# A nanobody against a DUF3168 protein

A leucine in one of the target's helices sits amid the starting nanobody's contacts, with greasy side chains against it and a hydrogen bond to its backbone. The target is a DUF3168 domain-containing protein from Oceanibaculum.

Target sequence: MEQALAAWLLAQLPVAAILGARLYPLVLPQEGQLPAATYQRIGADIEYDLDGPAGLERPLVQIDCWGSSFADARGLAGAIRDALHGYAGPMGDVTVQRIIIEREADEYEAETQLYRCGADYRISVST

Starting nanobody: QVQLQQSGGGLVQAGGSLRLSCAASGRTSSIYVSGWFRQAPGKEREFVGGIRLSDGRTTYADSVRGRFTISRDDAKATVYLQMNSLKPEDTAVYYCATHLNRRRPVFGEGSNIWGQGTQVTVSS

Modelled complex:
């Protein structure tokens, strides 16, 4: 699921025009260029398992957008949100039924001097 | 509706240059980002570079940074890809793409609008 989401996002011109190919699982590379994004499935899967036998899954995916300025991180996060908002259709081998943003949080990471604009996406998919 | 017509391309020696064009027609005032992807045989389509029309900011894939330049002519609704210092690895079908105003998300519409594709072949 997550790899399909990542490939789909990189094919969206408004996202790619900011991000290039800098979309990484879990952690940023140490010497990577910015802005960049990370993604991970986060652990709220118990309710997904209960719904899974009906051929519908609802993974929760956290996407964090990183920038050396707030404007860059927010601009990337906005482009990703705009691409995902209201999308229903194919994504790799699955079909997306609905995408809901369950949480958004922005913060400054003083130790790295990076801005992070994060969001948790609930993605309802059928196989 | 917006339609894209590509031109340019062809065969060139390594180290040479080509300029690709992507002319938009229809309701072009709705276009807010345009760009280029490429697909080599047996590989996935990859982003090459893009331009945001609101502020002219460009972004390039690392593999082409410093060699490729995107420019635009707003009067002609045309975007150009200037490709310099071409390498055999740049051989691919090049697709221009555009995306319409994001405040119009309706009908299947987080999707790019694509040009027809243009072959670029760089011989060694």
């Amino acid at each position: 699921m997550e790899q399909a989401l990542a490939a789909w996002l990189l094919a969206q011109l408004p996202v790619a025009a900011i991000l290039g190919a800098r979309l990484y699982p879990l952690v940023l590379p140490q010497e990577g260029q910015l802005p960049a994004a990370t993604y991970q499935r986060i652990g709220a899967d118990i309710e997904y398992d209960l719904d899974g036998p009906a051929g519908l899954e609802r993974p929760l995916v956290q996407i964090d957008c990183w920038g050396s300025s707030f404007a860059d991180a927010r601009g990337l996060a906005g482009a990703i949100r705009d691409a995902l908002h209201g999308y229903a259709g194919p994504m790799g081998d699955v079909t997306v039924q609905r995408i809901i943003i369950e949480r958004e949080a922005d913060e400054y990471e003083a130790e790295t001097q990076l801005y992070r604009c994060g969001a948790d996406y609930r993605i309802s998919v059928s196989t | 509706q917006v339609q894209l017509q590509q031109s340019g391309g062809g065969l060139v020696q390594a180290g040479g240059s080509l300029r690709l064009s992507c002319a938009a027609s229809g309701r072009t005032s709705s276009i807010y980002v345009s760009g280029w992807f490429r697909q080599a045989p047996g590989k996935e389509r990859e982003f090459v570079g893009g331009i945001r029309l609101s502020d002219g900011r460009t972004t390039y894939a690392d593999s082409v940074r410093g060699r490729f330049t995107i420019s635009r002519d707003d009067a002609k609704a045309t975007v150009y890809l200037q490709m310099n210092s071409l390498k055999p690895e740049d051989t691919a079908v090049y697709y221009c793409a555009t995306h319409l105003n994001r405040r119009r998300p309706v009908f299947g519409e987080g999707s790019n609008i694509w040009g027809q594709g243009t072959q670029v072949t760089v011989s060694s």

Numbering runs sequentially along each chain, without an antibody scheme. Every structure here, and every gain, loss or tie, is a computational estimate rather than a measurement.

That leucine is Leu13. Its neighbours Ala11, Pro14, Ala16 and Ala17 complete a nonpolar patch, and a target loop spanning His85 to Ala88 lies nearby. Mutations always refer to the binder.

## R102S and N112F

In the binder's CDR3, Arg102 has no steady contact, while Asn112 rests on target Leu13 and hydrogen-bonds to the backbone of Ala11 and Leu13. For this mutant, we'd expect far weaker binding than the starting design's. No reliable pose emerges. Phenylalanine cannot make those bonds, a plausible cause, though the mutations are not separated.

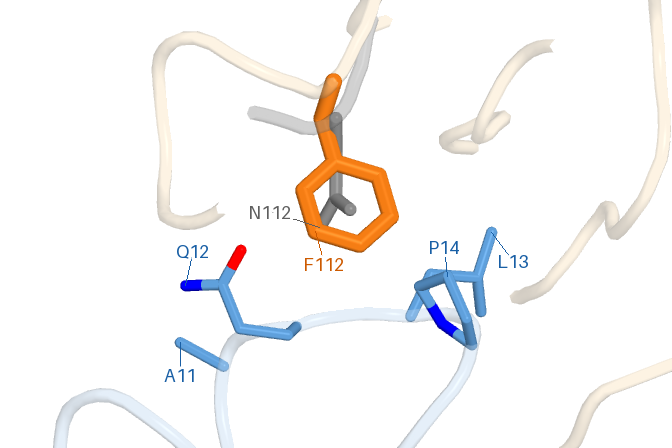
N112F laid onto the earlier pose, with the old side chain gray, the new one orange, and target Ala11 to Pro14 blue. Throughout, dashed lines are the polar contacts of just the one model drawn; a bond that most other predictions lack is treated as absent in the text.

## E109P and N112Q

Glu109, also in CDR3, has no steady partner, and Asn112 again gives up its place against the target backbone. The predicted hold is stronger, and both mutations are kept. Gln112 preserves the amide's contacts, while Pro109 finds no steady ones. Longer reach or a stiffer loop could explain the gain.

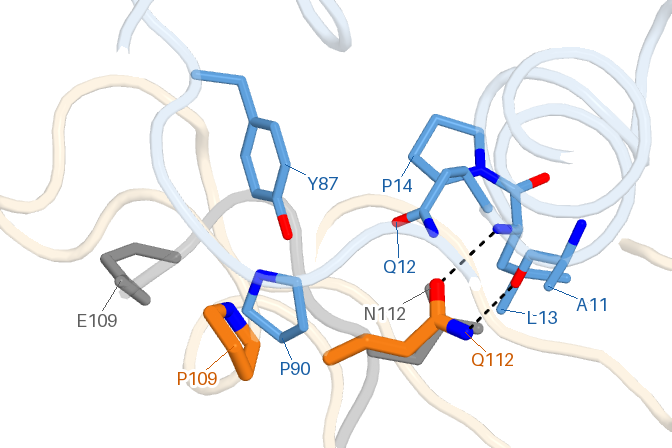
N112Q and E109P with target Ala11 to Pro14, Tyr87 and Pro90.

## H99M

His99 of CDR3 lies against target Pro14. If you make H99M, predicted binding drops below that of the best design so far. Methionine still meets Pro14, and binder Pro109 gains contact with target Tyr87, so the contacts don't explain the loss.

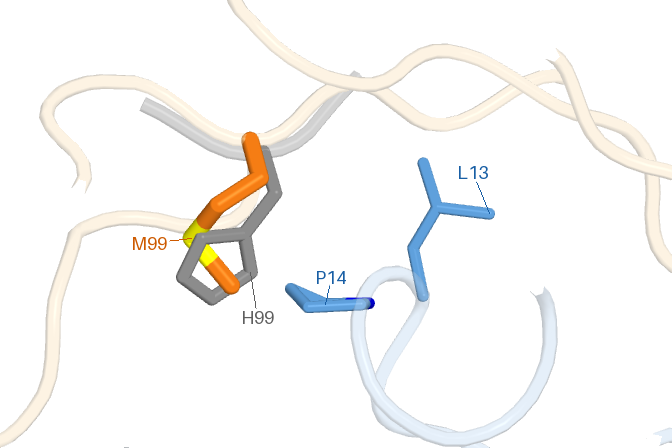
H99M beside target Leu13 and Pro14.

## G35W

Gly35 of CDR1 only grazes target Leu13. Here's what G35W does: it sharply lowers predicted affinity. The model finds no convincing placement, probably because tryptophan fills space that Leu13 needs.

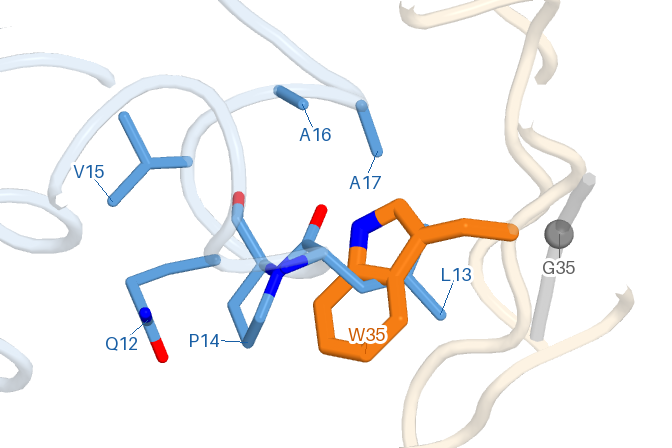
G35W laid onto the earlier pose, near target Gln12 to Ala17.

## R52I and H99D

Arg52 of CDR2 has no steady contact, and His99 touches target Pro14. We'd expect this mutant to bind on par with the best design so far, which stays in place. Ile52 brushes target Ala17 and Ile18, and Asp99 still meets Pro14. Histidine seems replaceable, unless the two effects cancel.

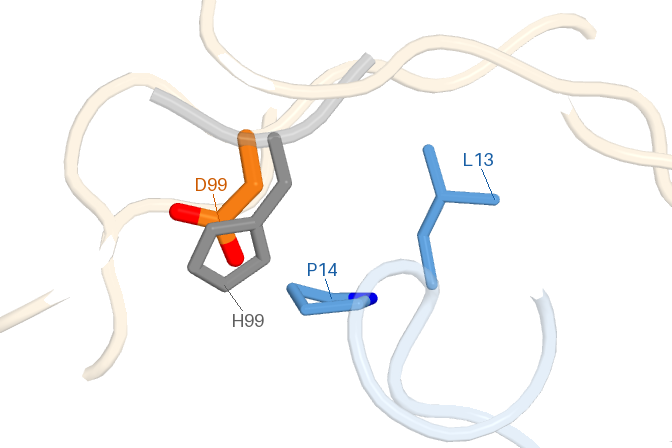
H99D beside target Leu13 and Pro14.

## V33Y

Val33 of CDR1 sits against target Leu13 and Pro14. With tyrosine, the modelled hold is stronger, and the mutation is carried forward. The pose shifts: Tyr33 also reaches Ala17, and the binder's framework Phe47 trades target Gly20 for Leu13. A broad ring likely covers more of this nonpolar patch than valine can.

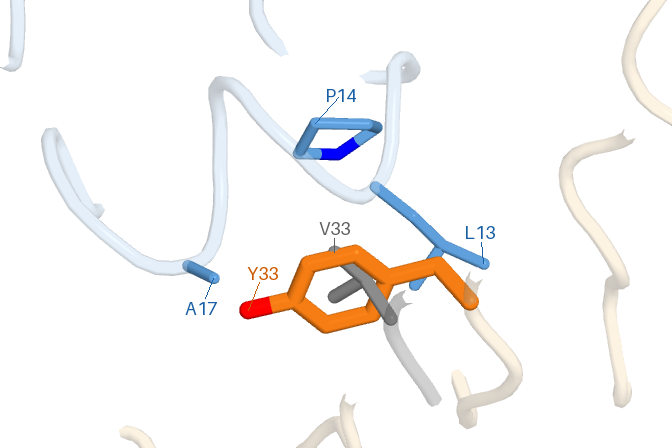
V33Y against target Leu13, Pro14 and Ala17.

## A97W and P109T

In CDR3, Ala97 contacts target Leu13, and Pro109 skims target Tyr87. Make both mutations and predicted binding falls steeply. There is no dependable pose. Tryptophan may crowd Leu13, though losing the proline could contribute.

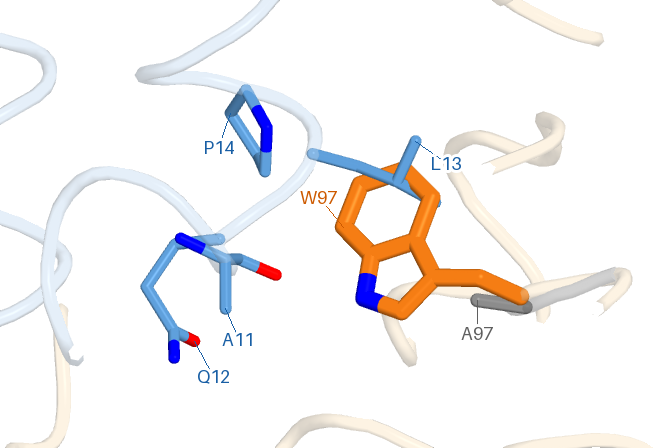
A97W laid onto the earlier pose, near target Ala11 to Pro14.

## Y33V and R102S

Tyr33 spans target Leu13, Pro14 and Ala17, while Arg102 has no steady partner. This pair lowers predicted affinity. Val33 reaches only Leu13, and Ser102 makes no lasting contact. Reduced coverage of the helix fits the earlier tyrosine result, although serine may share responsibility.

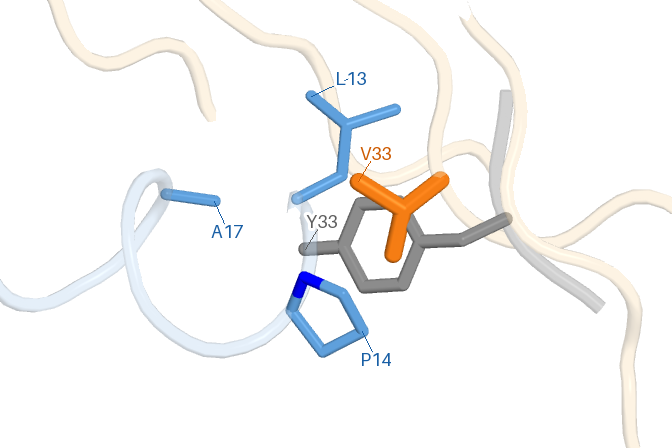
Y33V beside target Leu13, Pro14 and Ala17.

## Y33A and P105S

Tyr33 covers the target helix, whereas Pro105 of CDR3 has no steady contact. We'd expect much weaker binding than for the best design so far. The pose shifts, Ala33 scarcely reaches Leu13, and Ser105 finds no partner. A methyl group probably leaves the patch uncovered, and the loop may also loosen.

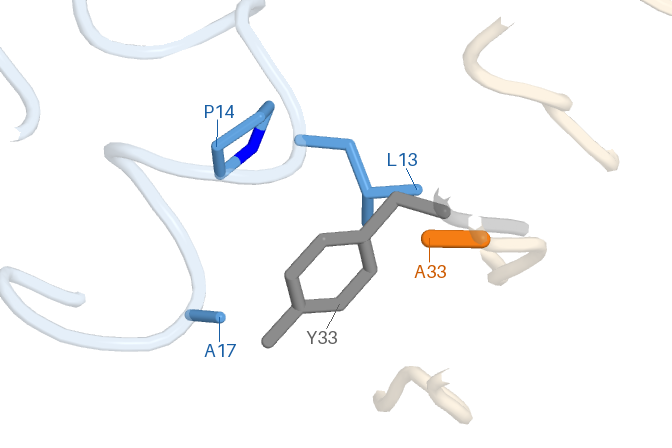
Y33A beside target Leu13, Pro14 and Ala17.

## Y33K and R103P

Alongside the helix-covering Tyr33, this mutant changes CDR3's Arg103, which grazes target His85. The predicted hold is far weaker. No trustworthy pose results. Lysine would bring charge to a nonpolar surface, and proline could distort the loop; either might be responsible.

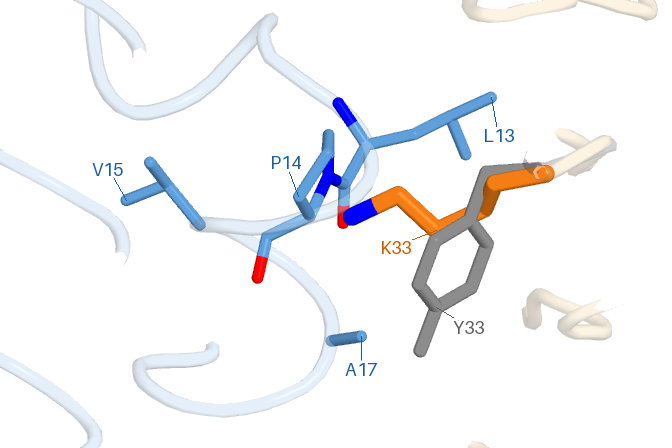
Y33K laid onto the earlier pose, near target Leu13, Pro14, Val15 and Ala17.

## Y33V and R102K

Again Tyr33 leaves Leu13, Pro14 and Ala17, and the unengaged Arg102 changes too. With these mutations, predicted binding goes down. Lys102 forms a salt bridge with target Asp82, but Val33 misses Ala17. In the shifted pose, binder Phe37 loses Ala16, Phe47 swaps Leu13 for Gly20, and binder Arg65 approaches the like-charged target Arg22. The bridge apparently cannot offset these changes.

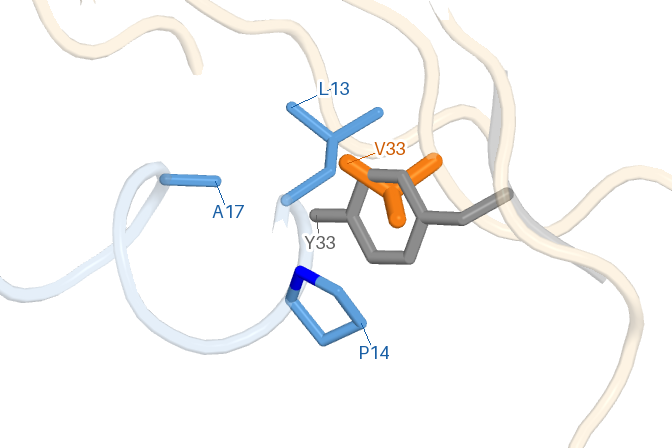
Y33V with target Leu13, Pro14 and Ala17.

## R104G and S111N

Neither Arg104 nor Ser111, both in CDR3, touches the target steadily. Together the mutations raise predicted affinity, and both join the best design so far. The new residues make no steady contacts either, but binder Gly108 gains a backbone-to-backbone hydrogen bond with target Ala88. The effect is probably indirect, with CDR3 settling better against the target loop.

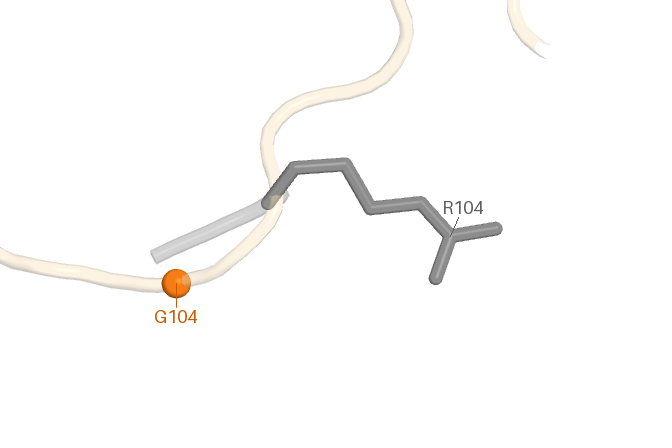
R104G, with the old binder laid onto the new pose and no target residue close enough to draw.

## A97D and G108V

Ala97 meets target Leu13, and Gly108 bonds backbone to backbone with target Gly86 and Ala88. For this mutant, we'd expect far weaker binding. The model cannot place it confidently. Aspartate would put charge against leucine, while branched valine could disturb the close backbone pairing; their effects are not separable.

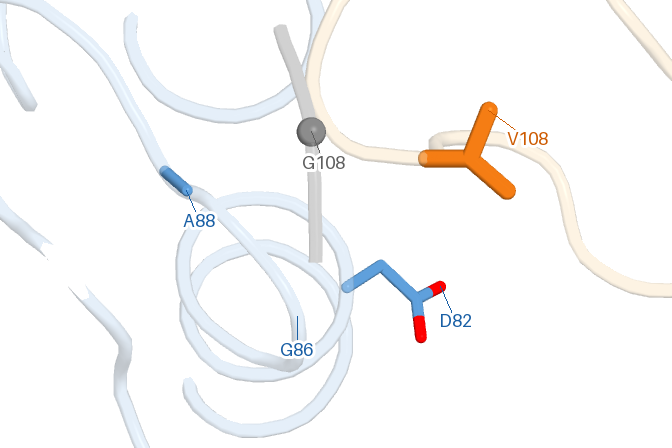
G108V laid onto the earlier pose, near target Asp82, Gly86 and Ala88.

## T58K and P109E

Thr58 of CDR2 has no steady contact, and Pro109 lightly touches target Tyr87 and Ala88. The modelled hold is essentially unchanged, and neither mutation is kept. Neither new residue engages the target. Tolerance of glutamate at 109 hints that Gln112 mattered more in their earlier joint gain.

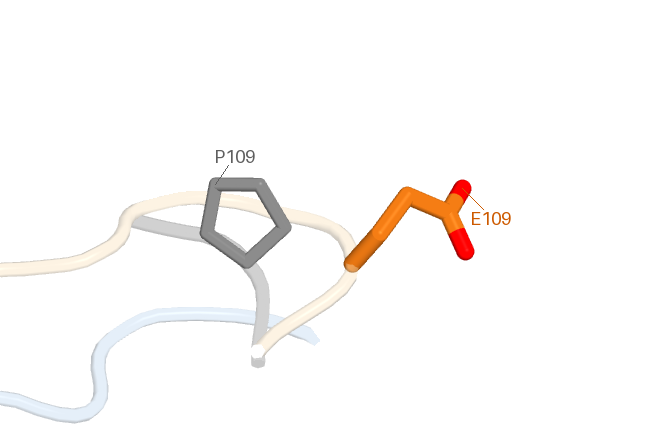
P109E, with the old binder laid onto the new pose and no target residue near enough to show.

## Y33V and Q112E

Tyr33 covers the helix, and Gln112 hydrogen-bonds to the backbone of target Ala11 and Leu13. Mutate both and predicted binding drops a long way. Val33 misses Ala17, and Glu112 loses those bonds, likely because a carboxylate cannot donate to backbone carbonyls. The pose shifts, taking binder Phe47 and Ala97 off Leu13 and Phe37 off Ala16. Binder Arg57 gains a salt bridge to target Asp72, and Thr59 a hydrogen bond to Ala17's backbone, apparently too little compensation.

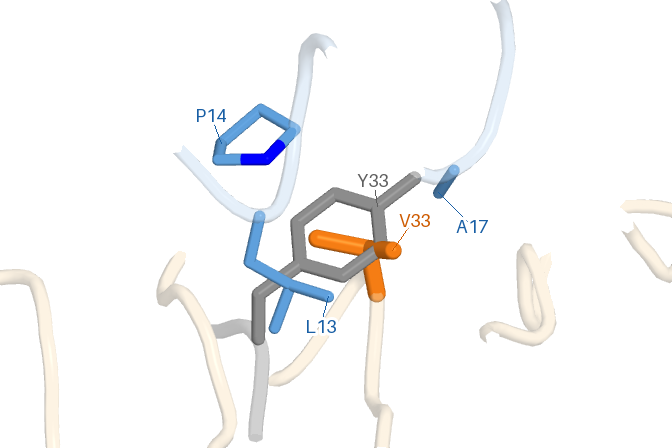
Y33V near target Leu13, Pro14 and Ala17.

## F107L and Q112V

Phe107 of CDR3 lies against target Gly86 and Arg98, while Gln112 holds the helix backbone. This combination greatly lowers predicted affinity. No credible pose remains. Leucine lacks the flat aromatic face and valine lacks the amide, so either loss could matter.

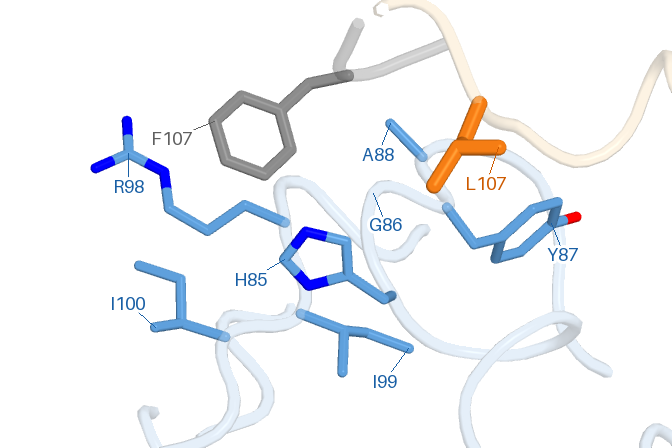
F107L laid onto the earlier pose, near target His85 to Ala88 and Arg98 to Ile100.

## R102S

In the best design so far, Arg102 now hydrogen-bonds to the backbone of target His85. We'd expect the serine mutant to bind more weakly. Ser102 makes no steady contact, and binder Gly108 loses its bond to Ala88. Arginine's reach probably helps hold CDR3 against the target loop, a role it did not show in earlier designs.

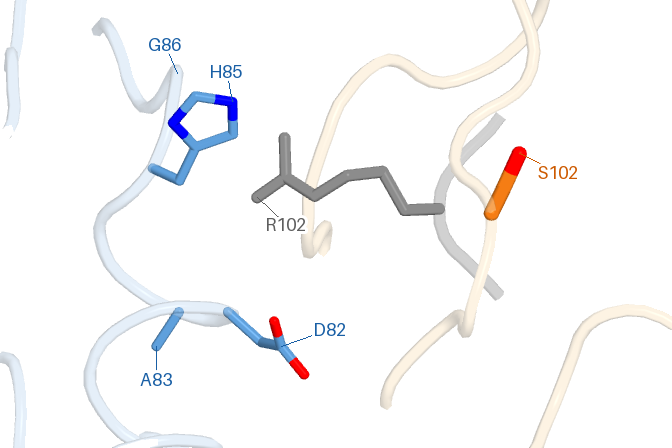
R102S near target Asp82, Ala83, His85 and Gly86.

## What this target wants from a binder

The overall best design carries V33Y, R104G, E109P, S111N and N112Q. It is predicted to bind far better than the start, with moderate confidence in the modelled interface.

Final nanobody: QVQLQQSGGGLVQAGGSLRLSCAASGRTSSIYYSGWFRQAPGKEREFVGGIRLSDGRTTYADSVRGRFTISRDDAKATVYLQMNSLKPEDTAVYYCATHLNRRGPVFGPGNQIWGQGTQVTVSS

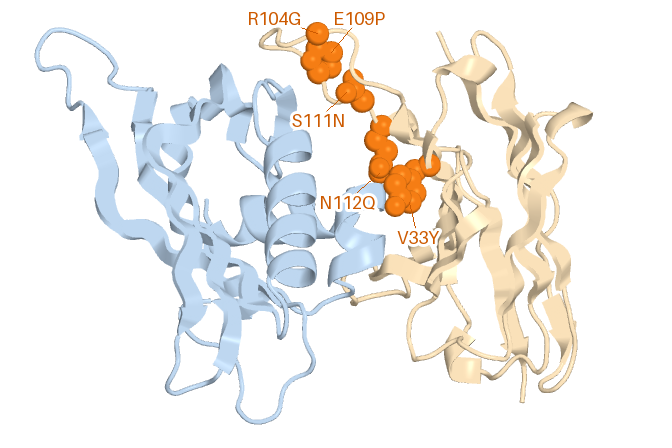
The final complex, with the target pale blue, the binder pale orange, and side chains that differ from the start as orange spheres.

The predictions favor broad, uncharged coverage of the target helix around Leu13. Binder Tyr33 spans Leu13, Pro14 and Ala17, supported by framework Phe37, Phe47 and Trp114. Positions 35 and 97, close to Leu13, appear to need small residues. At 112, the predictions favor an amide that can hydrogen-bond to the backbone of Ala11 and Leu13. Position 99 is less clear, with histidine preferred to methionine and aspartate tolerated alongside R52I.

At the target's His85 to Ala88 loop, they favor a long hydrogen-bond donor at binder position 102, glycine at 108 for backbone pairing, and an aromatic ring at 107 against Gly86 and Arg98. The evidence for 97, 107, 108 and 112 comes only from paired mutations. Residues without direct contacts also deserve attention, since they may shape CDR3.

The predictions disfavor shrinking or charging position 33, crowding Leu13, removing the amide at 112, and giving up helix coverage in exchange for a peripheral salt bridge.